# Minibinder mutations against the UPF0102 protein MM35RIKEN_05680

The site on MM35RIKEN_05680, a UPF0102 protein from Bacillota, posed a problem of mixed chemistry. Along a helix and its neighboring loops, phenylalanine and leucine side chains lay among arginines, a lysine and glutamates, so a binder had to accommodate oily surface and both signs of charge at close quarters.

Target sequence: MSRSVGTWGEAQVANYLRQKKFRLVAHSYRCRFGEIDLIAMDGNTLCFVEVKTRSNLSVGLPRDYVTAAKRERIRKTALFYLSEKNLDCPVRFDVAEVYRGADGGVARITYMKNAFEVEAN

Starting minibinder, 94 residues: MSEAEAEEMKEEAKELLEKTEEYAEKAEAAAGVNPEKARKYKREVKKLKVNLELLLEVLEEEAEETGDEELEEEVERIRRQLRAIMRRYPREIR

The starting binder engaged mainly through helix 2. Its V50, L54 and V58 supplied nonpolar contact, while its E57 and E61 paired with the target's R75 and K76. From helix 1, E12 reached the target's loop residue R32.

Each variant was compared with the baseline, the best design up to that point. All structures and outcomes here were computed, and none was measured in a laboratory.

## E12→Q

Computed binding went down sharply with E12→Q. The glutamate on helix 1 had formed a salt bridge with target R32, whereas glutamine made only a hydrogen bond to it. The two side chains are similar in size, so the lost charge was the likely cause.

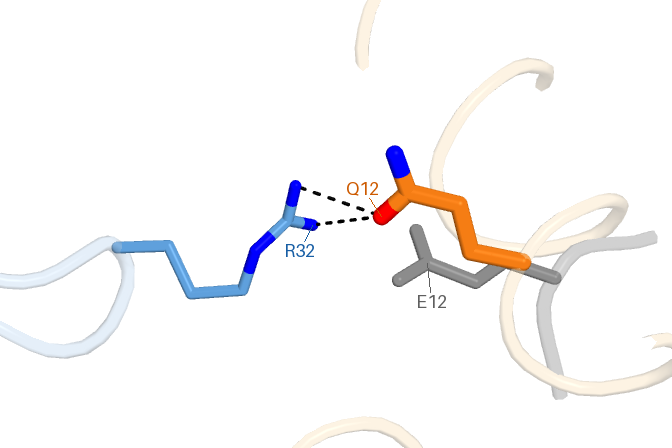
E12→Q beside target R32, with the old side chain in gray, the new one in orange and target residues in blue. Only one of the repeated predictions is pictured each time, with dashes for its possible hydrogen bonds; some don't hold up in repeat predictions, and the text doesn't count them.

## L54→E

L54→E came out far behind in the prediction. The leucine on helix 2 had rested against the target's F33, K76 and F80, and with glutamate the binder could not be placed reliably. Burying a charge against aromatic rings probably cost more than the nearby lysine could repay.

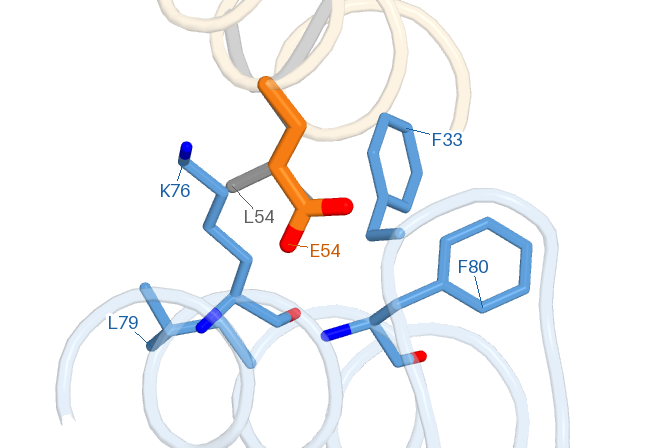
L54→E overlaid on the baseline pose, with target F33, K76, L79 and F80.

## L54→Q

The calculation strongly disfavored L54→Q. Leucine's contacts with target F33, K76 and F80 gave way to an uncertain binding arrangement. Since glutamine is neutral, polarity alone appeared enough to upset this patch.

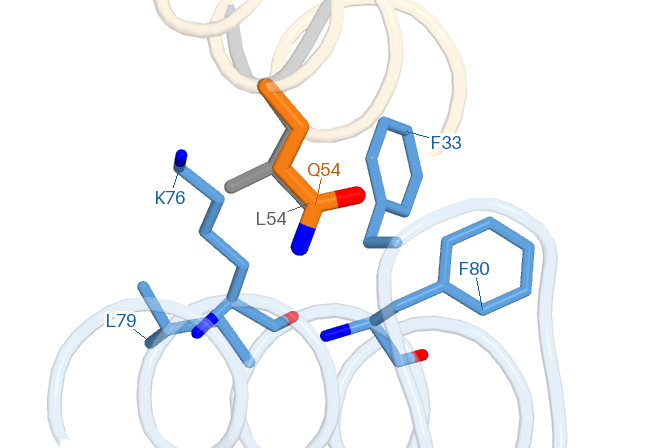
L54→Q superimposed on the baseline pose, near target F33, K76, L79 and F80.

## K47→Y

K47→Y was predicted to diminish binding greatly. The lysine on helix 2 had only grazed target S83 and E84, yet the tyrosine variant had no dependable placement. Those light contacts did not explain so large a loss.

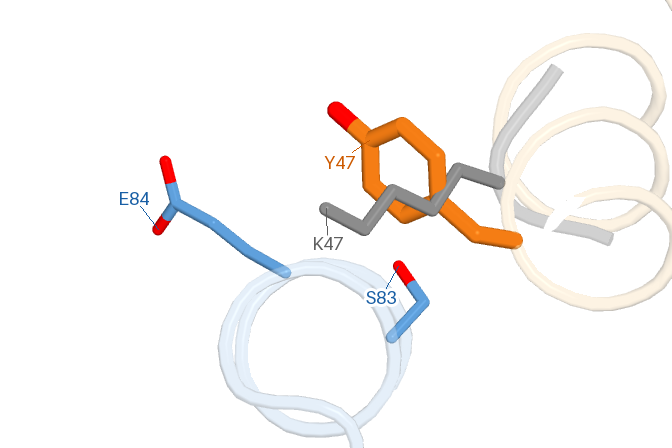
K47→Y beside target S83 and E84.

## L54→D

With L54→D, the modelled interface deteriorated severely, and no trustworthy complex emerged. Aspartate is close to leucine in shape but charged, which again suggested that the target's F33, K76 and F80 needed a nonpolar partner here.

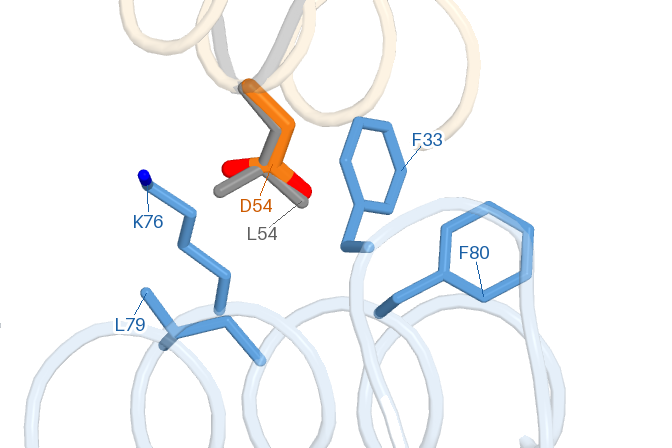
L54→D laid over the baseline pose, with target F33, K76, L79 and F80.

## E61→L

E61→L came out behind in the prediction. The glutamate on helix 2 had paired with target K76 while lying near the like-charged target E72. Leucine made no lasting contact, although binder E57 gained a hydrogen bond to target N121. The salt bridge was apparently worth more than relief from the repulsion.

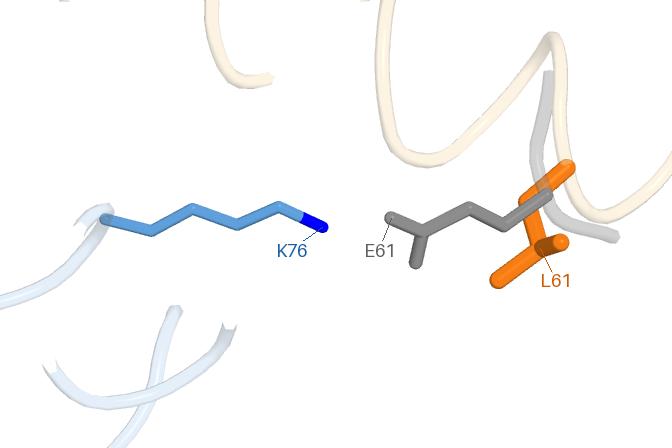
E61→L near target K76.

## K46→S

Computed binding was essentially unchanged by K46→S, and the baseline kept its lysine. Both side chains merely brushed target S83, as might be expected of a helix 2 position at the margin of the interface.

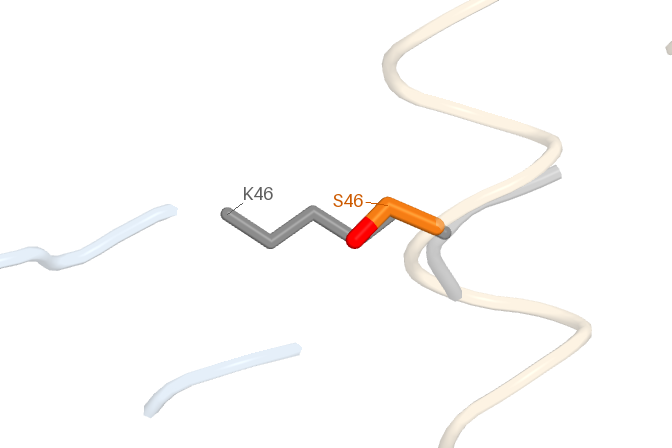
K46→S, with no target residue near enough to be drawn.

## V50→T

V50→T was disfavored by the calculation. Valine and threonine both sat against target S83 from helix 2, so the contact partner did not change. Exchanging a methyl group for a hydroxyl may have put a polar group where it was poorly satisfied.

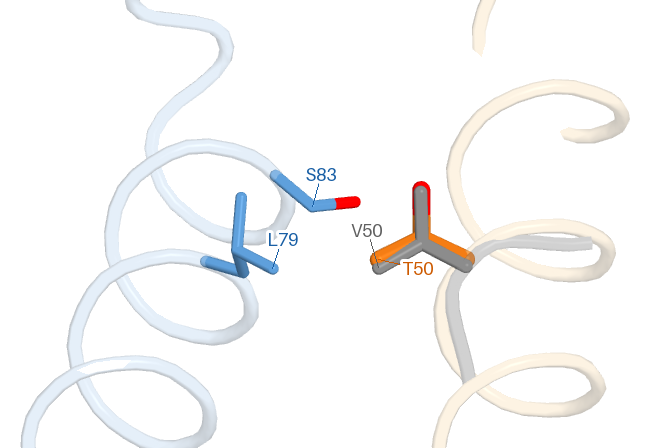
V50→T with target L79 and S83.

## V50→D

For V50→D, computed binding went down steeply. Valine had leaned on target S83, while the aspartate variant found no well-defined position on the target. A carboxylate is harder to strip of water than a hydroxyl, which could explain why it fared worse than threonine.

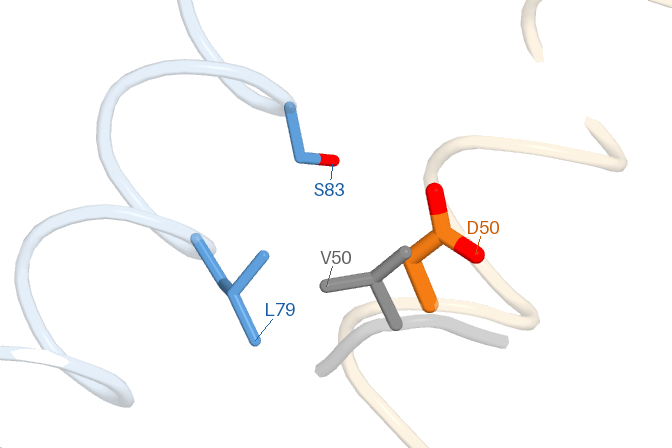
V50→D next to target L79 and S83.

## M9→W

M9→W was predicted to boost binding and entered the baseline. Methionine on helix 1 had made no persistent contact, but tryptophan lay against target R32 and F33. Binder V58 also gained contact with target K76. The broad indole ring probably suited this loop because it can pair with both an arginine's flat cationic group and another aromatic ring.

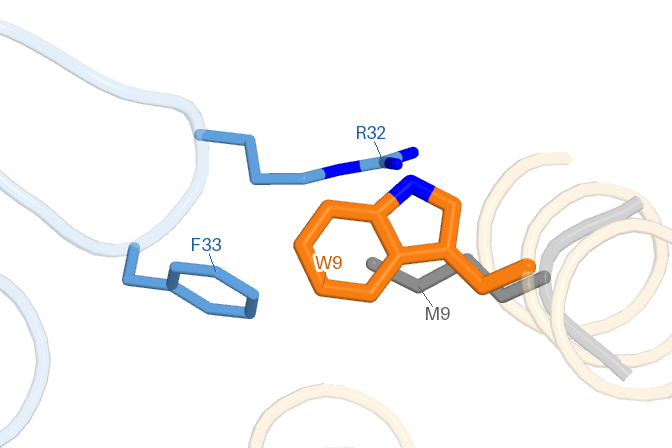
M9→W beside target R32 and F33.

## E57→Y

The modelled interface deteriorated badly with E57→Y. On helix 2, the glutamate had formed a salt bridge with target R75 despite the nearby negative charge of target E72. With tyrosine, the binder's placement became unreliable, perhaps through the lost ion pair, the added bulk or both.

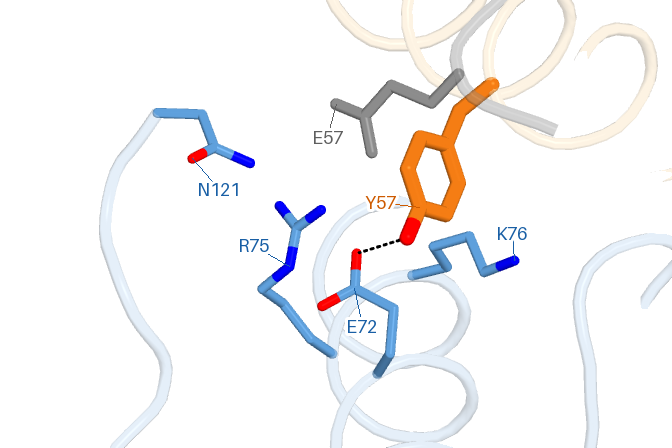
E57→Y among target E72, R75, K76 and N121.

## R43→I

R43→I came out ahead in the prediction and was carried forward alongside W9. Arginine and isoleucine both touched target N86 from helix 2, while binder L55 lost its close contact with target R32 and F33. These changes offered no clear explanation for the gain.

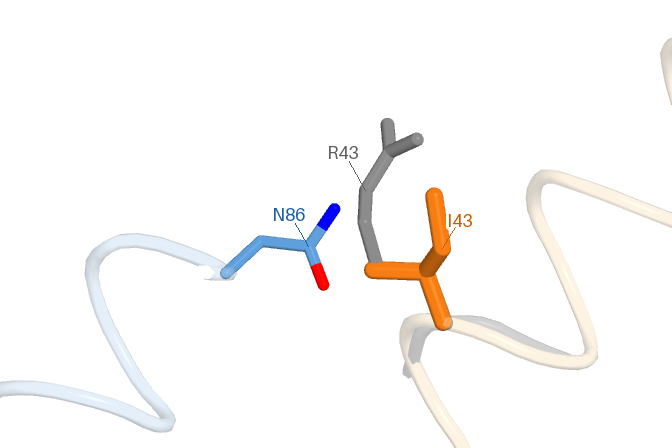
R43→I near target N86.

## L55→T

The calculation favored L55→T, which joined W9 and I43 in the baseline. Leucine on helix 2 had by then only skimmed target R32 and F33, whereas threonine hydrogen-bonded to R32. Binder N51 also gained a hydrogen bond to R32, and binder W9 renewed its contact with F33.

In exchange, binder E12 lost its salt bridge to R32, and binder I43 and E57 eased away from target N86 and K76, respectively. A small, neutral hydroxyl side chain may have let the arginine settle into a more favorable arrangement.

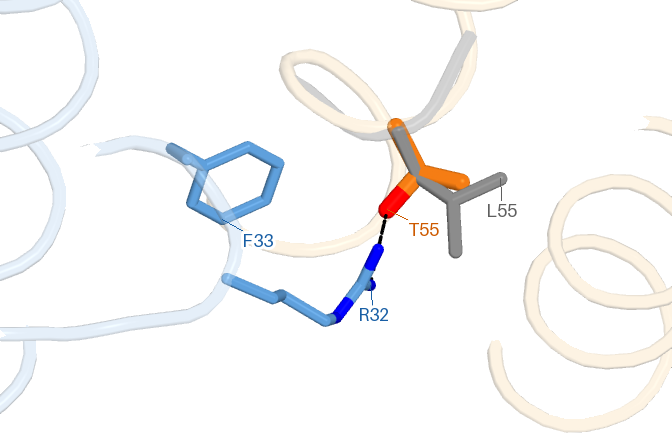
L55→T with target R32 and F33.

## E61→Y

Computed binding went down with E61→Y. The salt bridge to target K76 disappeared, and tyrosine found no stable contact in its place. As with leucine, removing the charge near target E72 did not seem to compensate.

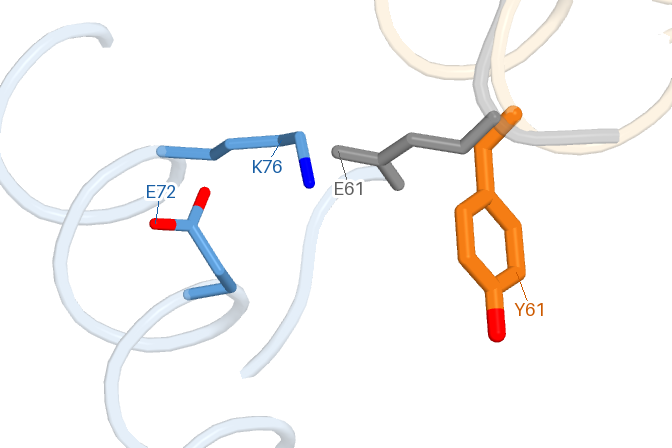
E61→Y beside target E72 and K76.

## V50→H

V50→H fell far behind the baseline in the prediction. Histidine kept valine's contact with target S83 and also reached target L79, so touching more of the target did not help. Together with threonine and aspartate, it suggested that this position suited a compact nonpolar side chain.

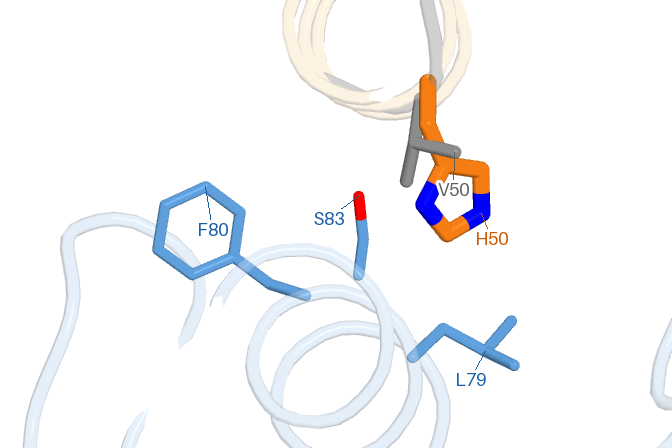
V50→H near target L79, F80 and S83.

## W9→V

W9→V was predicted to diminish binding substantially. Valine did not maintain tryptophan's contacts with target R32 and F33, although binder E57 regained contact with target K76. Neither methionine nor valine had engaged the loop, so a large ring probably mattered more than hydrophobicity alone.

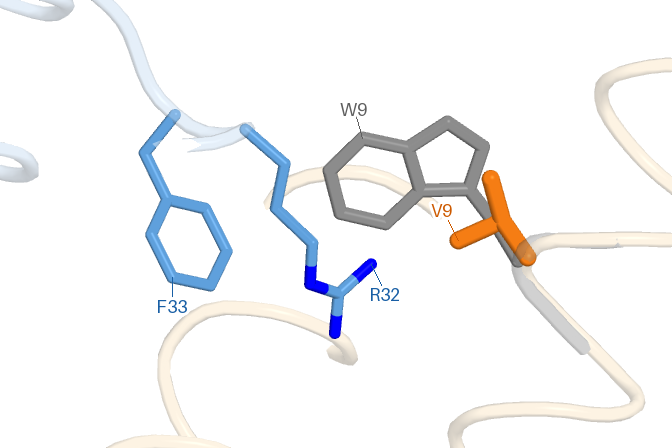
W9→V with target R32 and F33.

## T55→D

T55→D was heavily disfavored by the calculation. Threonine's hydrogen bond to target R32 became a salt bridge, and binder E12 recovered its own salt bridge to that arginine. Binder N51 and E57 gained hydrogen bonds to target E84 and N121, respectively.

These apparently helpful contacts did not account for the result. Partly burying a carboxylate, with another sharing the same arginine, may have cost more than the new bonds returned.

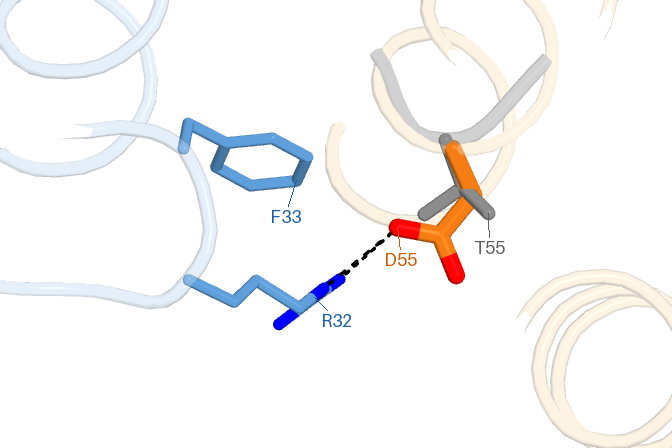
T55→D next to target R32 and F33.

## L54→F

With L54→F, computed binding went down by a wide margin. In this baseline, leucine nestled among target F33, K76, L79 and F80, while the phenylalanine variant could not be positioned with any certainty. Given the earlier polar substitutions, the site seemed to require leucine's size and shape as well as its nonpolar character.

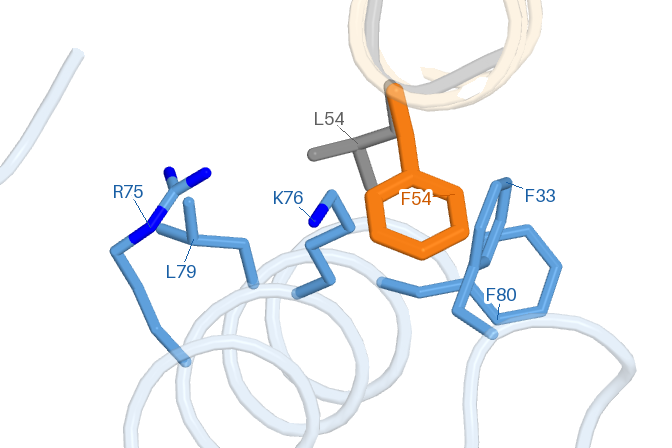
L54→F overlaid on the baseline pose, with target F33, R75, K76, L79 and F80.

## I43→T

I43→T came out about level in the prediction, and isoleucine stayed in the baseline. It had made only glancing contact with target N86, and threonine made none that persisted. The earlier gain at this position may therefore have come from removing arginine more than from adding isoleucine.

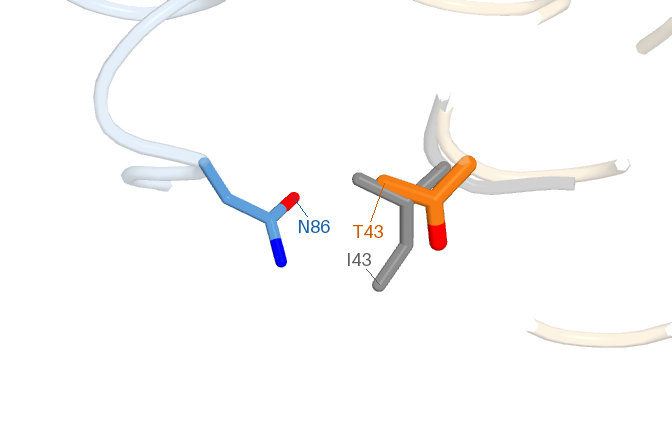
I43→T beside target N86.

## M9→W + R43→I + L55→T

The best design overall carried M9→W + R43→I + L55→T. It came out far ahead of the starting binder in the prediction, and its interface was modelled with confidence.

Final sequence: MSEAEAEEWKEEAKELLEKTEEYAEKAEAAAGVNPEKARKYKIEVKKLKVNLELTLEVLEEEAEETGDEELEEEVERIRRQLRAIMRRYPREIR

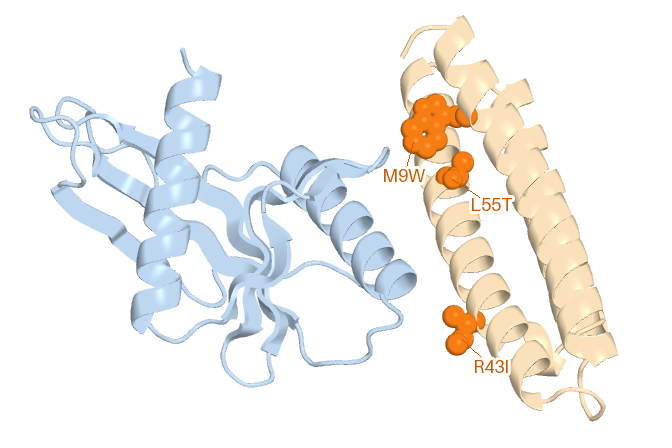
The final complex, with the target in pale blue, the binder in pale orange and the side chains that differ from the start as orange spheres.

## What the predictions favored

At the center, the predictions favored closely fitting aliphatic side chains on binder helix 2: L54 against target F33, K76, L79 and F80, and V50 against target S83. Every polar, charged or aromatic replacement tried at these positions was disfavored. Binder V58 extended this surface over target F33 and K76, but was never varied.

Beside that core, the calculation preferred glutamates at binder positions 57 and 61, paired with target R75 and K76, even with target E72 nearby. At the target's R32 and F33 loop, it preferred a large aromatic residue at binder position 9 and a small, neutral hydrogen-bonding residue at 55, accompanied by N51. Glutamate also outranked glutamine at binder position 12, though this was tested only before its salt bridge was lost.

At the rim, binder positions 43 and 46 tolerated small polar residues, but K47, which ended up hydrogen-bonded to the backbone of target E84, had not tolerated tyrosine. The predictions argued against polarity or extra bulk in the core, against trading the flanking salt bridges for hydrophobic side chains, and against adding a charge at position 55 simply because an arginine lay within reach.